Minibinder variants against bacteriophage lambda head decoration protein D

Our target is bacteriophage lambda head decoration protein D, from Alphaproteobacteria: MAIQYGLQMGRLRNTAPVDLPMAGDVHGRVRCFNEKVTLAAQPTSDIIEVARLPKGARVLYGLLASTVSLGSATLAVGIAGTPAKYRAAATFTAVDTPTLFGPAANIGEPLANEEIVILTPAAAALPASGTLRVLIFYTLD

Our starting design is a helical minibinder of 77 residues: SAFERLFNAIASKFFKSPEAMDRNMPMFMEIQDTFFRYALRSEEGRREFYRLLEESLANNPEALAELKRLAEEFFSQ

A model of the two together, with the target as the first chain:
């Protein structure tokens, strides 16, 4: 039996209760929000919603990748009220260089509530052009 | 951390451009799914993770060597 692994199929691949013999008690596949943000000089007063994590999700880590340096702008990743939950505000000047961010102390704690993950720019507006990719990897049991 | 060094390096090999991200996302998802579901839970799963890296990077021996070194650093903790 051949199983296709597209982004959607990879995200849904093991949604049925299937135990692989070599995996033991493995629960749920890694899932991904993959948001493409068009950079358009967003001001520091903006927030940008990039994912909706369901209750019970276990966030593993995230990745930022941008086609341009964000320059002097800082970017935090988090939620309303805690905008730095997943990434402290910091510049991001690497170009086409995916860079990991994520829960600093504890990976995989299940969320008590649904979360809307947001980007919060500060210090300067985001660039007028380019693409920022934001990936959030998580599991659900 | 060793986890961050390993996964930054994996992402760097597969996501060098926006087009590469789109093309390689399925393989990247398979690599990390294998890591979290299998390699962290048993030595057999760890061997499966190494086999997947070898398959994925058969044509890039320098990248493969780097990722195996970083994975060994992580698993030796």
């Amino acid at each position: 039996m051949a199983i296709q692994y597209g982004l959607q199929m990879g995200r849904l691949r093991n949604t049925a209760p299937v135990d692989l013999p070599m995996a033991g008690d493995v629960h749920g596949r890694v899932r991904c929000f993959n948001e493409k943000v068009t950079l358009a000089a967003q001001p520091t007063s903006d927030i940008i919603e990039v994912a909706r994590l369901p209750k019970g999700a276990r966030v593993l880590y995230g990745l930022l990748a941008s086609t341009v340096s964000l320059g002097s702008a800082t970017l935090a990743v988090g939620i309303a009220g805690t905008p730095a939950k997943y990434r402290a505000a910091a510049t991001f000047t690497a170009v086409d260089t995916p860079t990991l961010f994520g829960p600093a102390a504890n990976i995989g704690e299940p969320l008590a509530n649904e979360e809307i993950v947001i980007l919060t720019p500060a210090a300067a507006a985001l660039p007028a052009s380019g693409t920022l990719r934001v990936l959030i990897f998580y599991t659900l049991d | 951390s060793a986890f961050e060094r390993l996964f930054n390096a994996i992402a760097s090999k597969f996501f060098k451009s926006p087009e590469a991200m789109d093309r390689n996302m399925p393989m990247f998802m398979e690599i990390q799914d294998t890591f979290f579901r299998y390699a962290l839970r048993s030595e057999e799963g760890r061997r499966e993770f190494y086999r997947l890296l070898e398959e994925s990077l058969a044509n890039n021996p320098e990248a493969l060597a780097e990722l195996k070194r970083l994975a060994e650093e992580f698993f030796s903790q």

The site is a set of target strands carrying L60, Y61, L63, L100, L135 and F137, bordered by loops around V30 and P98. The binder lays its first two helices across it. The structures we look at, and every gain or loss in binding, are computed rather than measured. We compare each mutant with the baseline, the best design so far.

We begin with S to Q at position 12, in the first helix, and F to Y at position 28, in the second. The serine only grazes target P98, while the phenylalanine rests on target L63 and F137. Together, the changes are predicted to strengthen binding, and both enter the baseline. In a shifted pose, the glutamine lies against target T97 and P98 and hydrogen bonds to the P98 backbone, while the tyrosine keeps F137 and hydrogen bonds to target Y61. Either new bond could contribute.

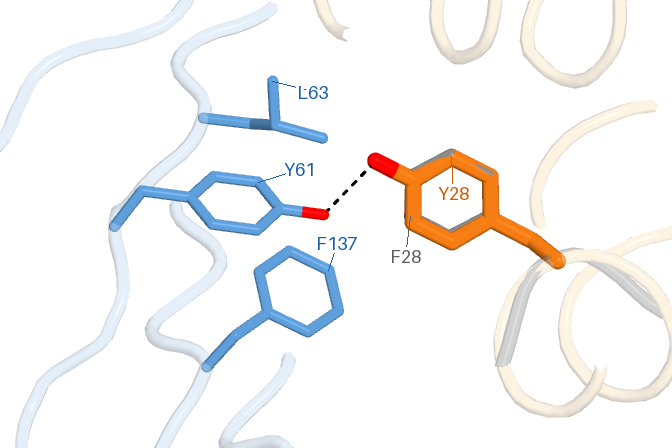
F to Y at position 28, with the old side chain in gray overlaid on the new pose, the new one in orange, and target Y61, L63 and F137 in blue. These views use one predicted model apiece and draw its polar contacts as dashes; some don't hold up in repeat predictions, and the text doesn't count them.

Next we take Y to V at position 28 with E to D at position 44. The tyrosine touches target Y61 and F137; the glutamate, in the third helix, has no lasting contact. This mutant is predicted to weaken binding. Neither new residue holds on to the target, and binder F3, Q32 and F36 lose some packing as the pose moves. Valine is probably too short to replace the ring.

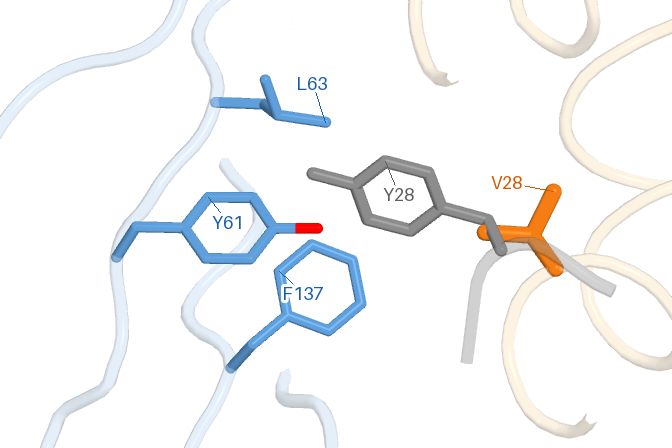
Y to V at position 28, beside target Y61, L63 and F137.

Now consider Q to S at position 12 with Y to D at position 38. The glutamine engages the target loop at T97 and P98, whereas this tyrosine, in the second helix, lies outside the interface. The pair is predicted to impair binding. Serine just brushes P98, and the aspartate finds no partner. The lost backbone hydrogen bond is a likely cause, although position 38 may share the blame.

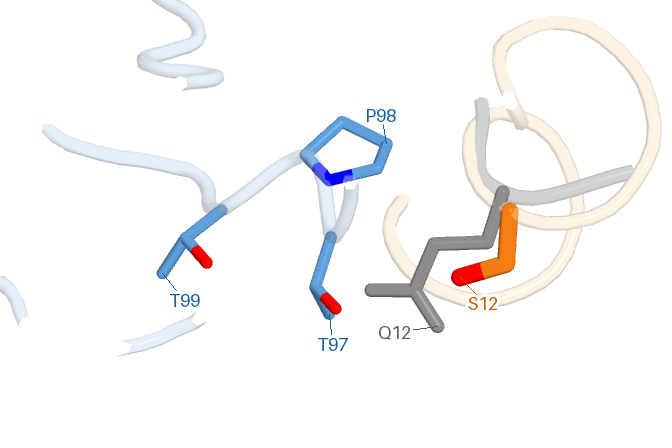
Q to S at position 12, with target T97, P98 and T99.

Here is a single change, Q to N at position 32, in the second helix. The glutamine sits against target V30, Y61 and F137 and hydrogen bonds to Y61. Shortening it is predicted to improve binding, so we carry the asparagine forward. It gives up F137 but keeps the rest, and in the adjusted pose binder Y28 also reaches target L63. Perhaps the shorter amide lets the helix settle more comfortably.

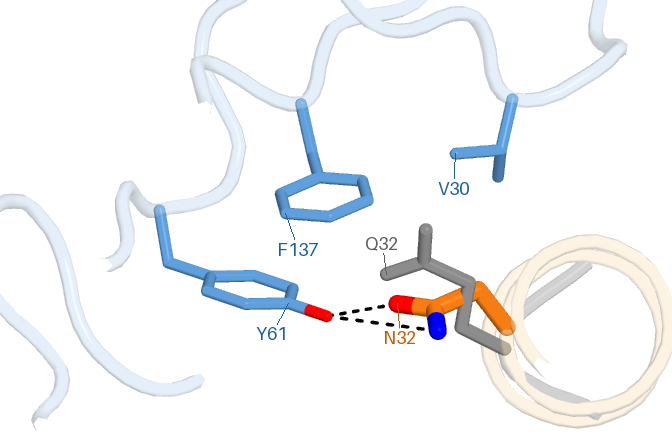
Q to N at position 32, overlaid on the new pose near target V30, Y61 and F137.

What about Y to N at position 28? The tyrosine now covers target L63 and F137 while hydrogen bonding to Y61. This change is predicted to weaken binding greatly. The mutant cannot be placed reliably on the target, so we have no new contacts to trust. We can only infer that a small polar amide is a poor substitute for a ring on a hydrophobic patch.

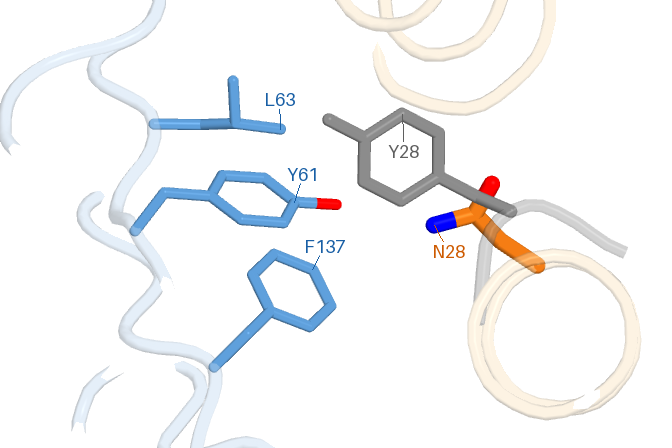
Y to N at position 28, with target Y61, L63 and F137.

Another mutant combines P to E at position 26 with Y to F at position 28. The proline, in the second helix, has no stable target contact; the tyrosine meets target Y61, L63 and F137. Binding is predicted to stay about the same, and we keep the baseline. The glutamate remains free, while phenylalanine loses the hydrogen bond but retains L63 and F137. This suggests that the ring matters more than its hydroxyl, though new packing of binder P18 on target T67 and binder N32 on target F137 may compensate.

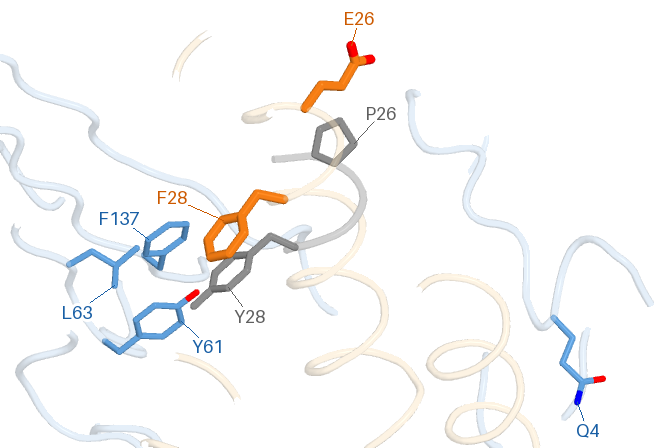
Y to F at position 28 and P to E at position 26, with target Q4, Y61, L63 and F137.

Further along the second helix we have T to Y at position 34, where the threonine makes no regular contact with the target. The change is predicted to leave binding essentially unchanged, and it is not kept. The pose moves, but the tyrosine finds no partner either. An aromatic ring presumably adds little with nothing to lie against.

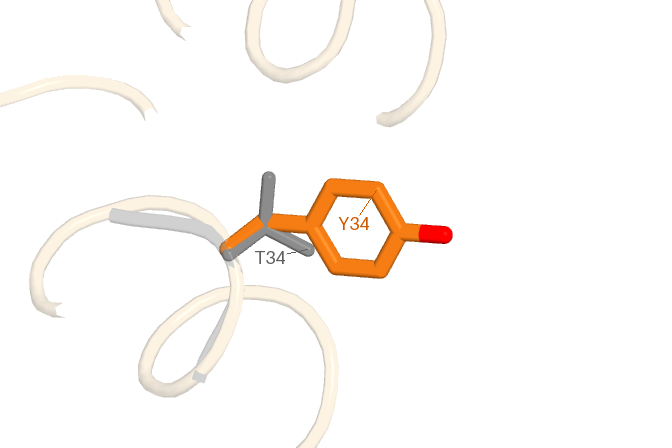
T to Y at position 34, overlaid on the new pose, with no target residue near enough to show.

Back in the first helix, take A to F at position 11. The alanine's methyl group is tucked against target L63 and P98. This mutant is predicted to impair binding severely. The ring does reach target Y61, L63 and L100, but the binder shifts: its F7 and N8 come off L100, and N8 loses its hydrogen bond to that backbone. The likely lesson is that extra bulk in a tight space can cost the neighbors their contacts.

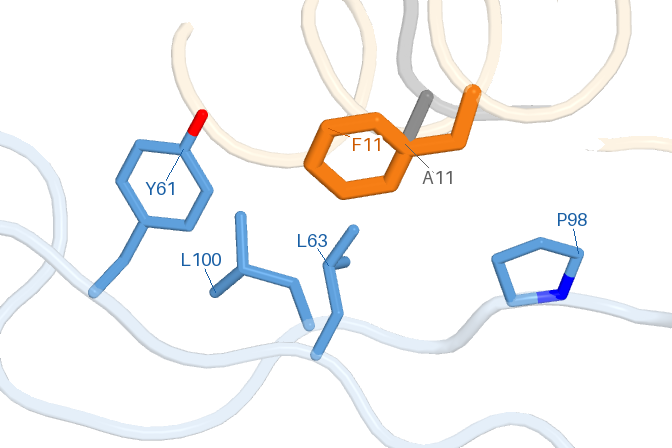
A to F at position 11, among target Y61, L63, P98 and L100.

We turn to D to Y at position 33, in the second helix. The aspartate leans on target R29 and hydrogen bonds to the backbone of target V30. Replacing it is predicted to weaken binding. Tyrosine merely skims target A2, H27, G28 and V30, and binder N32 slips off V30 too. A compact carboxylate can accept a hydrogen bond from a backbone amide, a job the large ring apparently cannot do here.

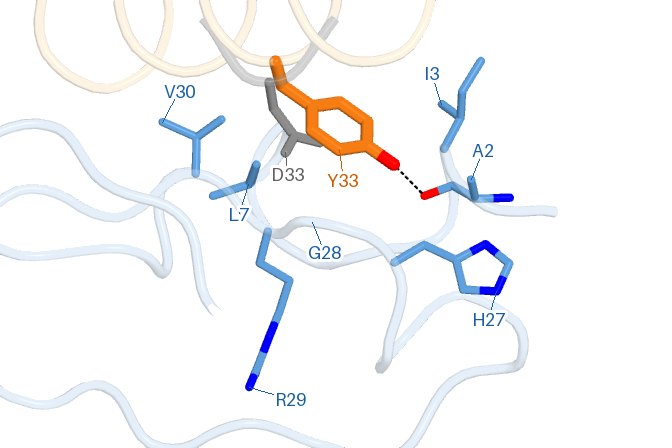
D to Y at position 33, with target residues including A2, H27, G28, R29 and V30.

Now we pair M to K at position 27 with E to R at position 48, in the second and third helices. Neither original residue engages the target consistently. Predicted binding hardly moves, and the baseline stands. The new side chains also stay clear of the target, so extra positive charge at these places seems to matter little.

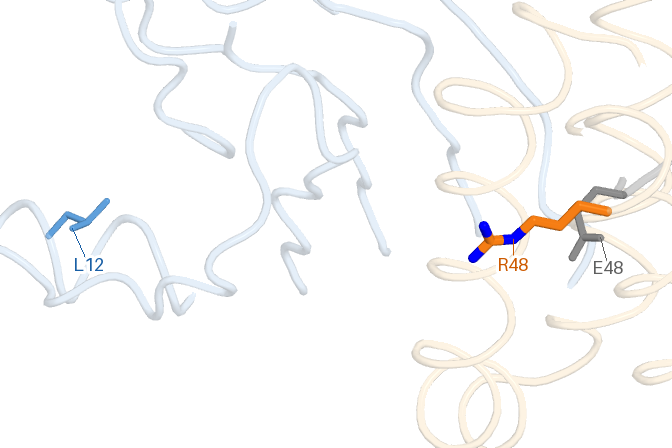
E to R at position 48, with target L12.

Then comes Y to A at position 28, where the tyrosine contacts target Y61, L63 and F137. The substitution is predicted to impair binding. Alanine has no lasting contact, although the shifted pose brings binder M25, N32 and D33 against target N34, F137 and V30, respectively. Those gains apparently fail to make up for the ring, which agrees with what we see for valine.

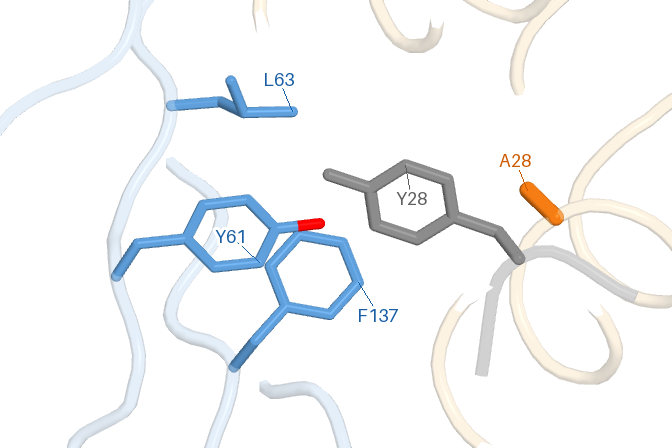
Y to A at position 28, near target Y61, L63 and F137.

Consider Q to F at position 12 together with N to Q at position 32. The glutamine touches target T97 and hydrogen bonds to the P98 backbone; the asparagine touches target V30 and hydrogen bonds to Y61. The combination is predicted to weaken binding sharply. Phenylalanine keeps only T97, as its side chain cannot make the hydrogen bond. Binder Q32 regains target F137, but binder Y28 leaves target L63. Both changes plausibly contribute, given our earlier comparison at position 32.

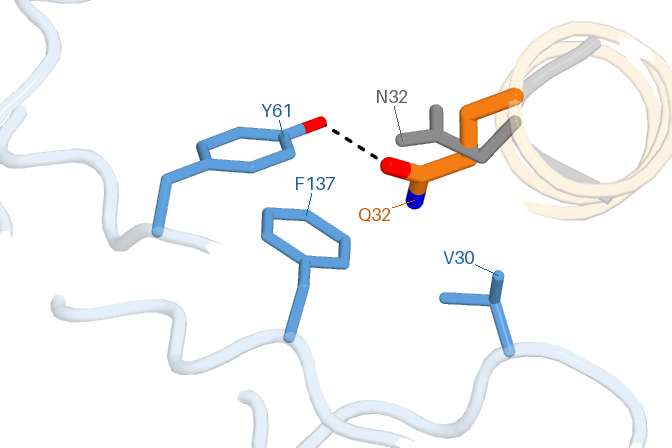
N to Q at position 32, overlaid on the new pose beside target V30, Y61 and F137.

The next mutant has Q to F at position 12 and D to W at position 22. The glutamine holds target T97 and P98, and the aspartate, in the second helix, forms a salt bridge with target R133. These changes are predicted to impair binding by a wide margin. Phenylalanine again touches only T97, and tryptophan finds no stable contact. Losing both the hydrogen bond and the charge pair probably explains it, but we cannot divide the cost between them.

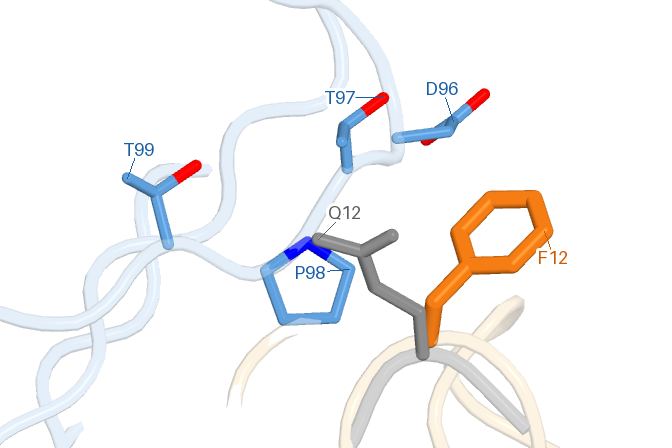
Q to F at position 12, with target D96, T97, P98 and T99.

We move to F to L at position 36 with E to D at position 48. The phenylalanine, in the second helix, spans target V30, L60 and Y61; the glutamate is off the interface. This pair is predicted to weaken binding greatly. Leucine reaches only L60, the new aspartate remains unengaged, and binder D33 loses its packing against target R29. Position 36 seems to need the breadth of a ring as well as hydrophobicity.

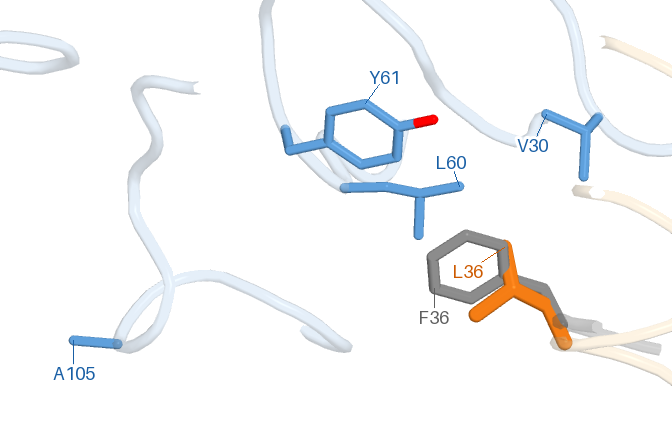
F to L at position 36, with target V30, L60, Y61 and A105.

Now take D to E at position 33 alongside F to L at position 36. The aspartate meets target R29 and the V30 backbone, and the phenylalanine meets target V30, L60 and Y61. Together they are predicted to impair binding severely when replaced this way. Glutamate preserves the backbone hydrogen bond but loses R29, leucine keeps only L60, and binder N32 comes away from V30. The leucine shared with the previous mutant is the natural suspect, though neither mutant isolates it.

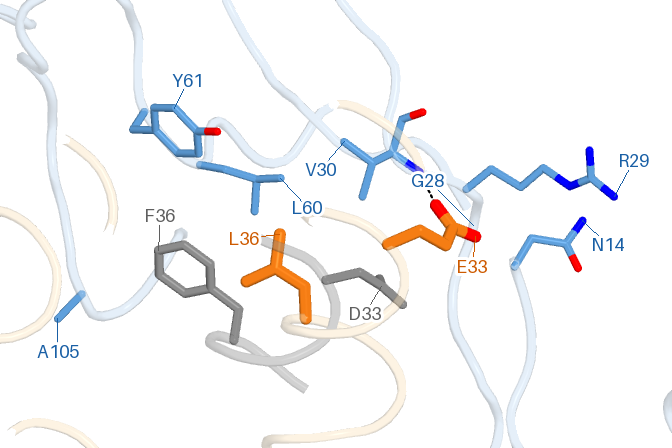
D to E at position 33 and F to L at position 36, with target residues including R29, V30, L60 and Y61.

Here we have N to Q at position 8 and Y to F at position 28. The asparagine, in the first helix, rests on target L100 and hydrogen bonds to its backbone; the tyrosine contacts target Y61, L63 and F137. The mutant is predicted to bind about as well as the baseline, which we retain. Glutamine keeps the backbone bond and touches target T99, while phenylalanine keeps L63 and F137. Binder F3 and F7 lose L100 as binder P18 gains target T67, so the differences may roughly cancel.

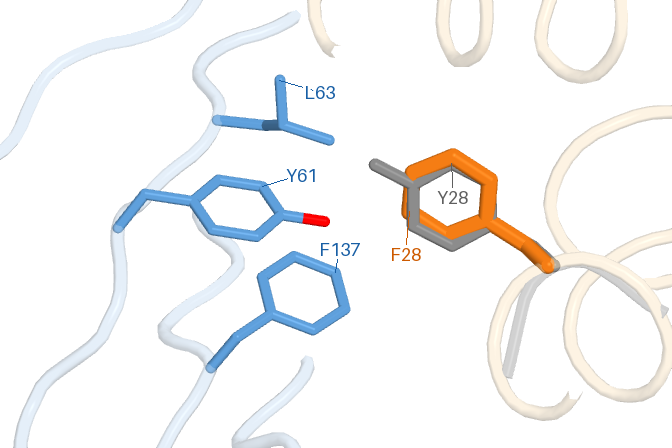
Y to F at position 28, overlaid on the new pose with target Y61, L63 and F137.

Near the start of the first helix, we try F to W at position 3. The phenylalanine nestles among target Y61, L100, A104 and A105. The larger ring is predicted to weaken binding. Tryptophan retains Y61 and L100 but loses the alanines, while the shifted binder brings its P18 against target T67. Its shape probably suits this spot less well.

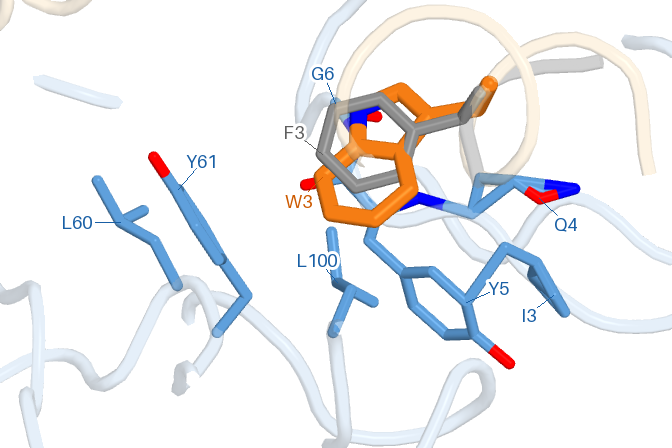
F to W at position 3, overlaid on the new pose, with target residues including L60, Y61 and L100.

What happens with P to E at position 26 and N to M at position 32? The proline has no regular target partner, while the asparagine lies against target V30 and hydrogen bonds to Y61. This mutant is predicted to impair binding greatly. The glutamate stays free, and methionine only grazes Y61. Binder D33 gains packing on V30, but binder N8 and Y28 lose packing on target L100 and L63, respectively. Since the same glutamate appears in an earlier neutral mutant, the missing amide is the likelier cause.

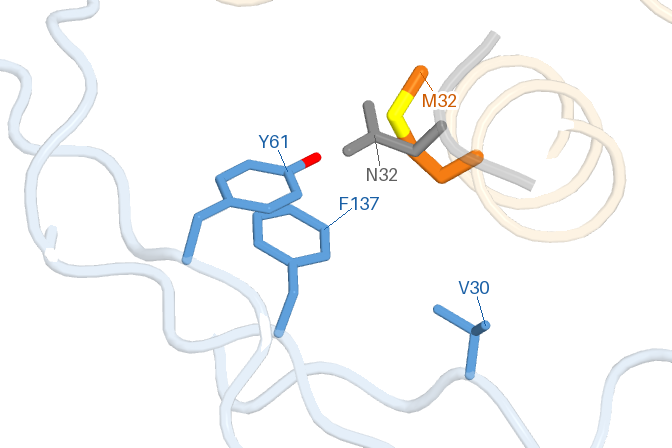
N to M at position 32, beside target V30, Y61 and F137.

Now consider F to M at position 14 with K to P at position 16. The phenylalanine, in the first helix, has no persistent target contact, and the lysine, in the following loop, just brushes target D96. The pair is predicted to improve binding, and both changes join the baseline. Methionine stays off the target and proline likewise only brushes D96, so the contacts do not explain the gain. Proline might stiffen the loop, but that is conjecture.

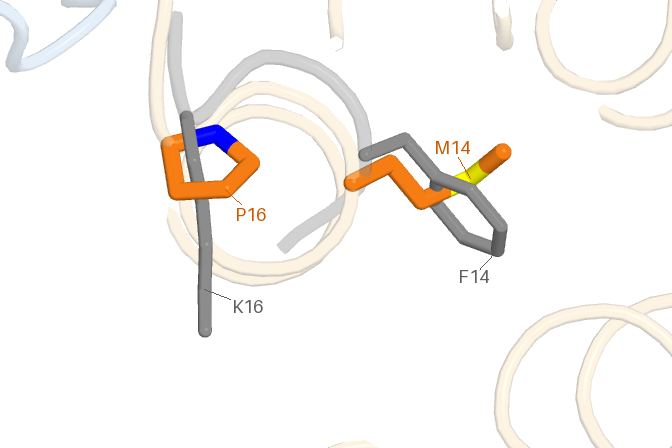
K to P at position 16 and F to M at position 14, with no target residue near enough to show.

That mutant is our best design overall. It carries Q12, M14, P16, Y28 and N32, a combination predicted to strengthen binding greatly over the start, and its interface is modelled with confidence.

Its sequence is: SAFERLFNAIAQKMFPSPEAMDRNMPMYMEINDTFFRYALRSEEGRREFYRLLEESLANNPEALAELKRLAEEFFSQ

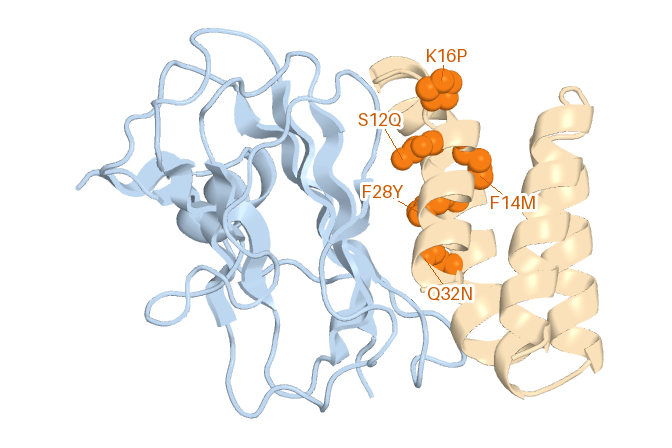
The whole final complex, with the target in pale blue, the binder in pale orange and the side chains that differ from the start as orange spheres.

So what does this target want from a binder? The predictions favor aromatic rings around its hydrophobic strands: phenylalanine at binder positions 3 and 36, and tyrosine or phenylalanine at 28. Binder F7, F15, M21, M25 and M29 complete that surface, though no mutant tests them. At binder position 11, against target L63, they favor a small side chain.

They also favor well-placed polar groups. An amide at binder position 8, glutamine at 12 and aspartate at 33 hydrogen bond to the target backbone at L100, P98 and V30, respectively. Asparagine is preferred at binder position 32, facing target Y61, and binder D22 pairs with target R133. Binder M14 and P16 are favored together, for reasons we cannot see in the contacts.

On these predictions, we should avoid replacing the rings at binder positions 28 and 36 with smaller side chains, adding bulk at 3 or 11, and trading the polar residues at 12, 22, 32 and 33 for large hydrophobic ones.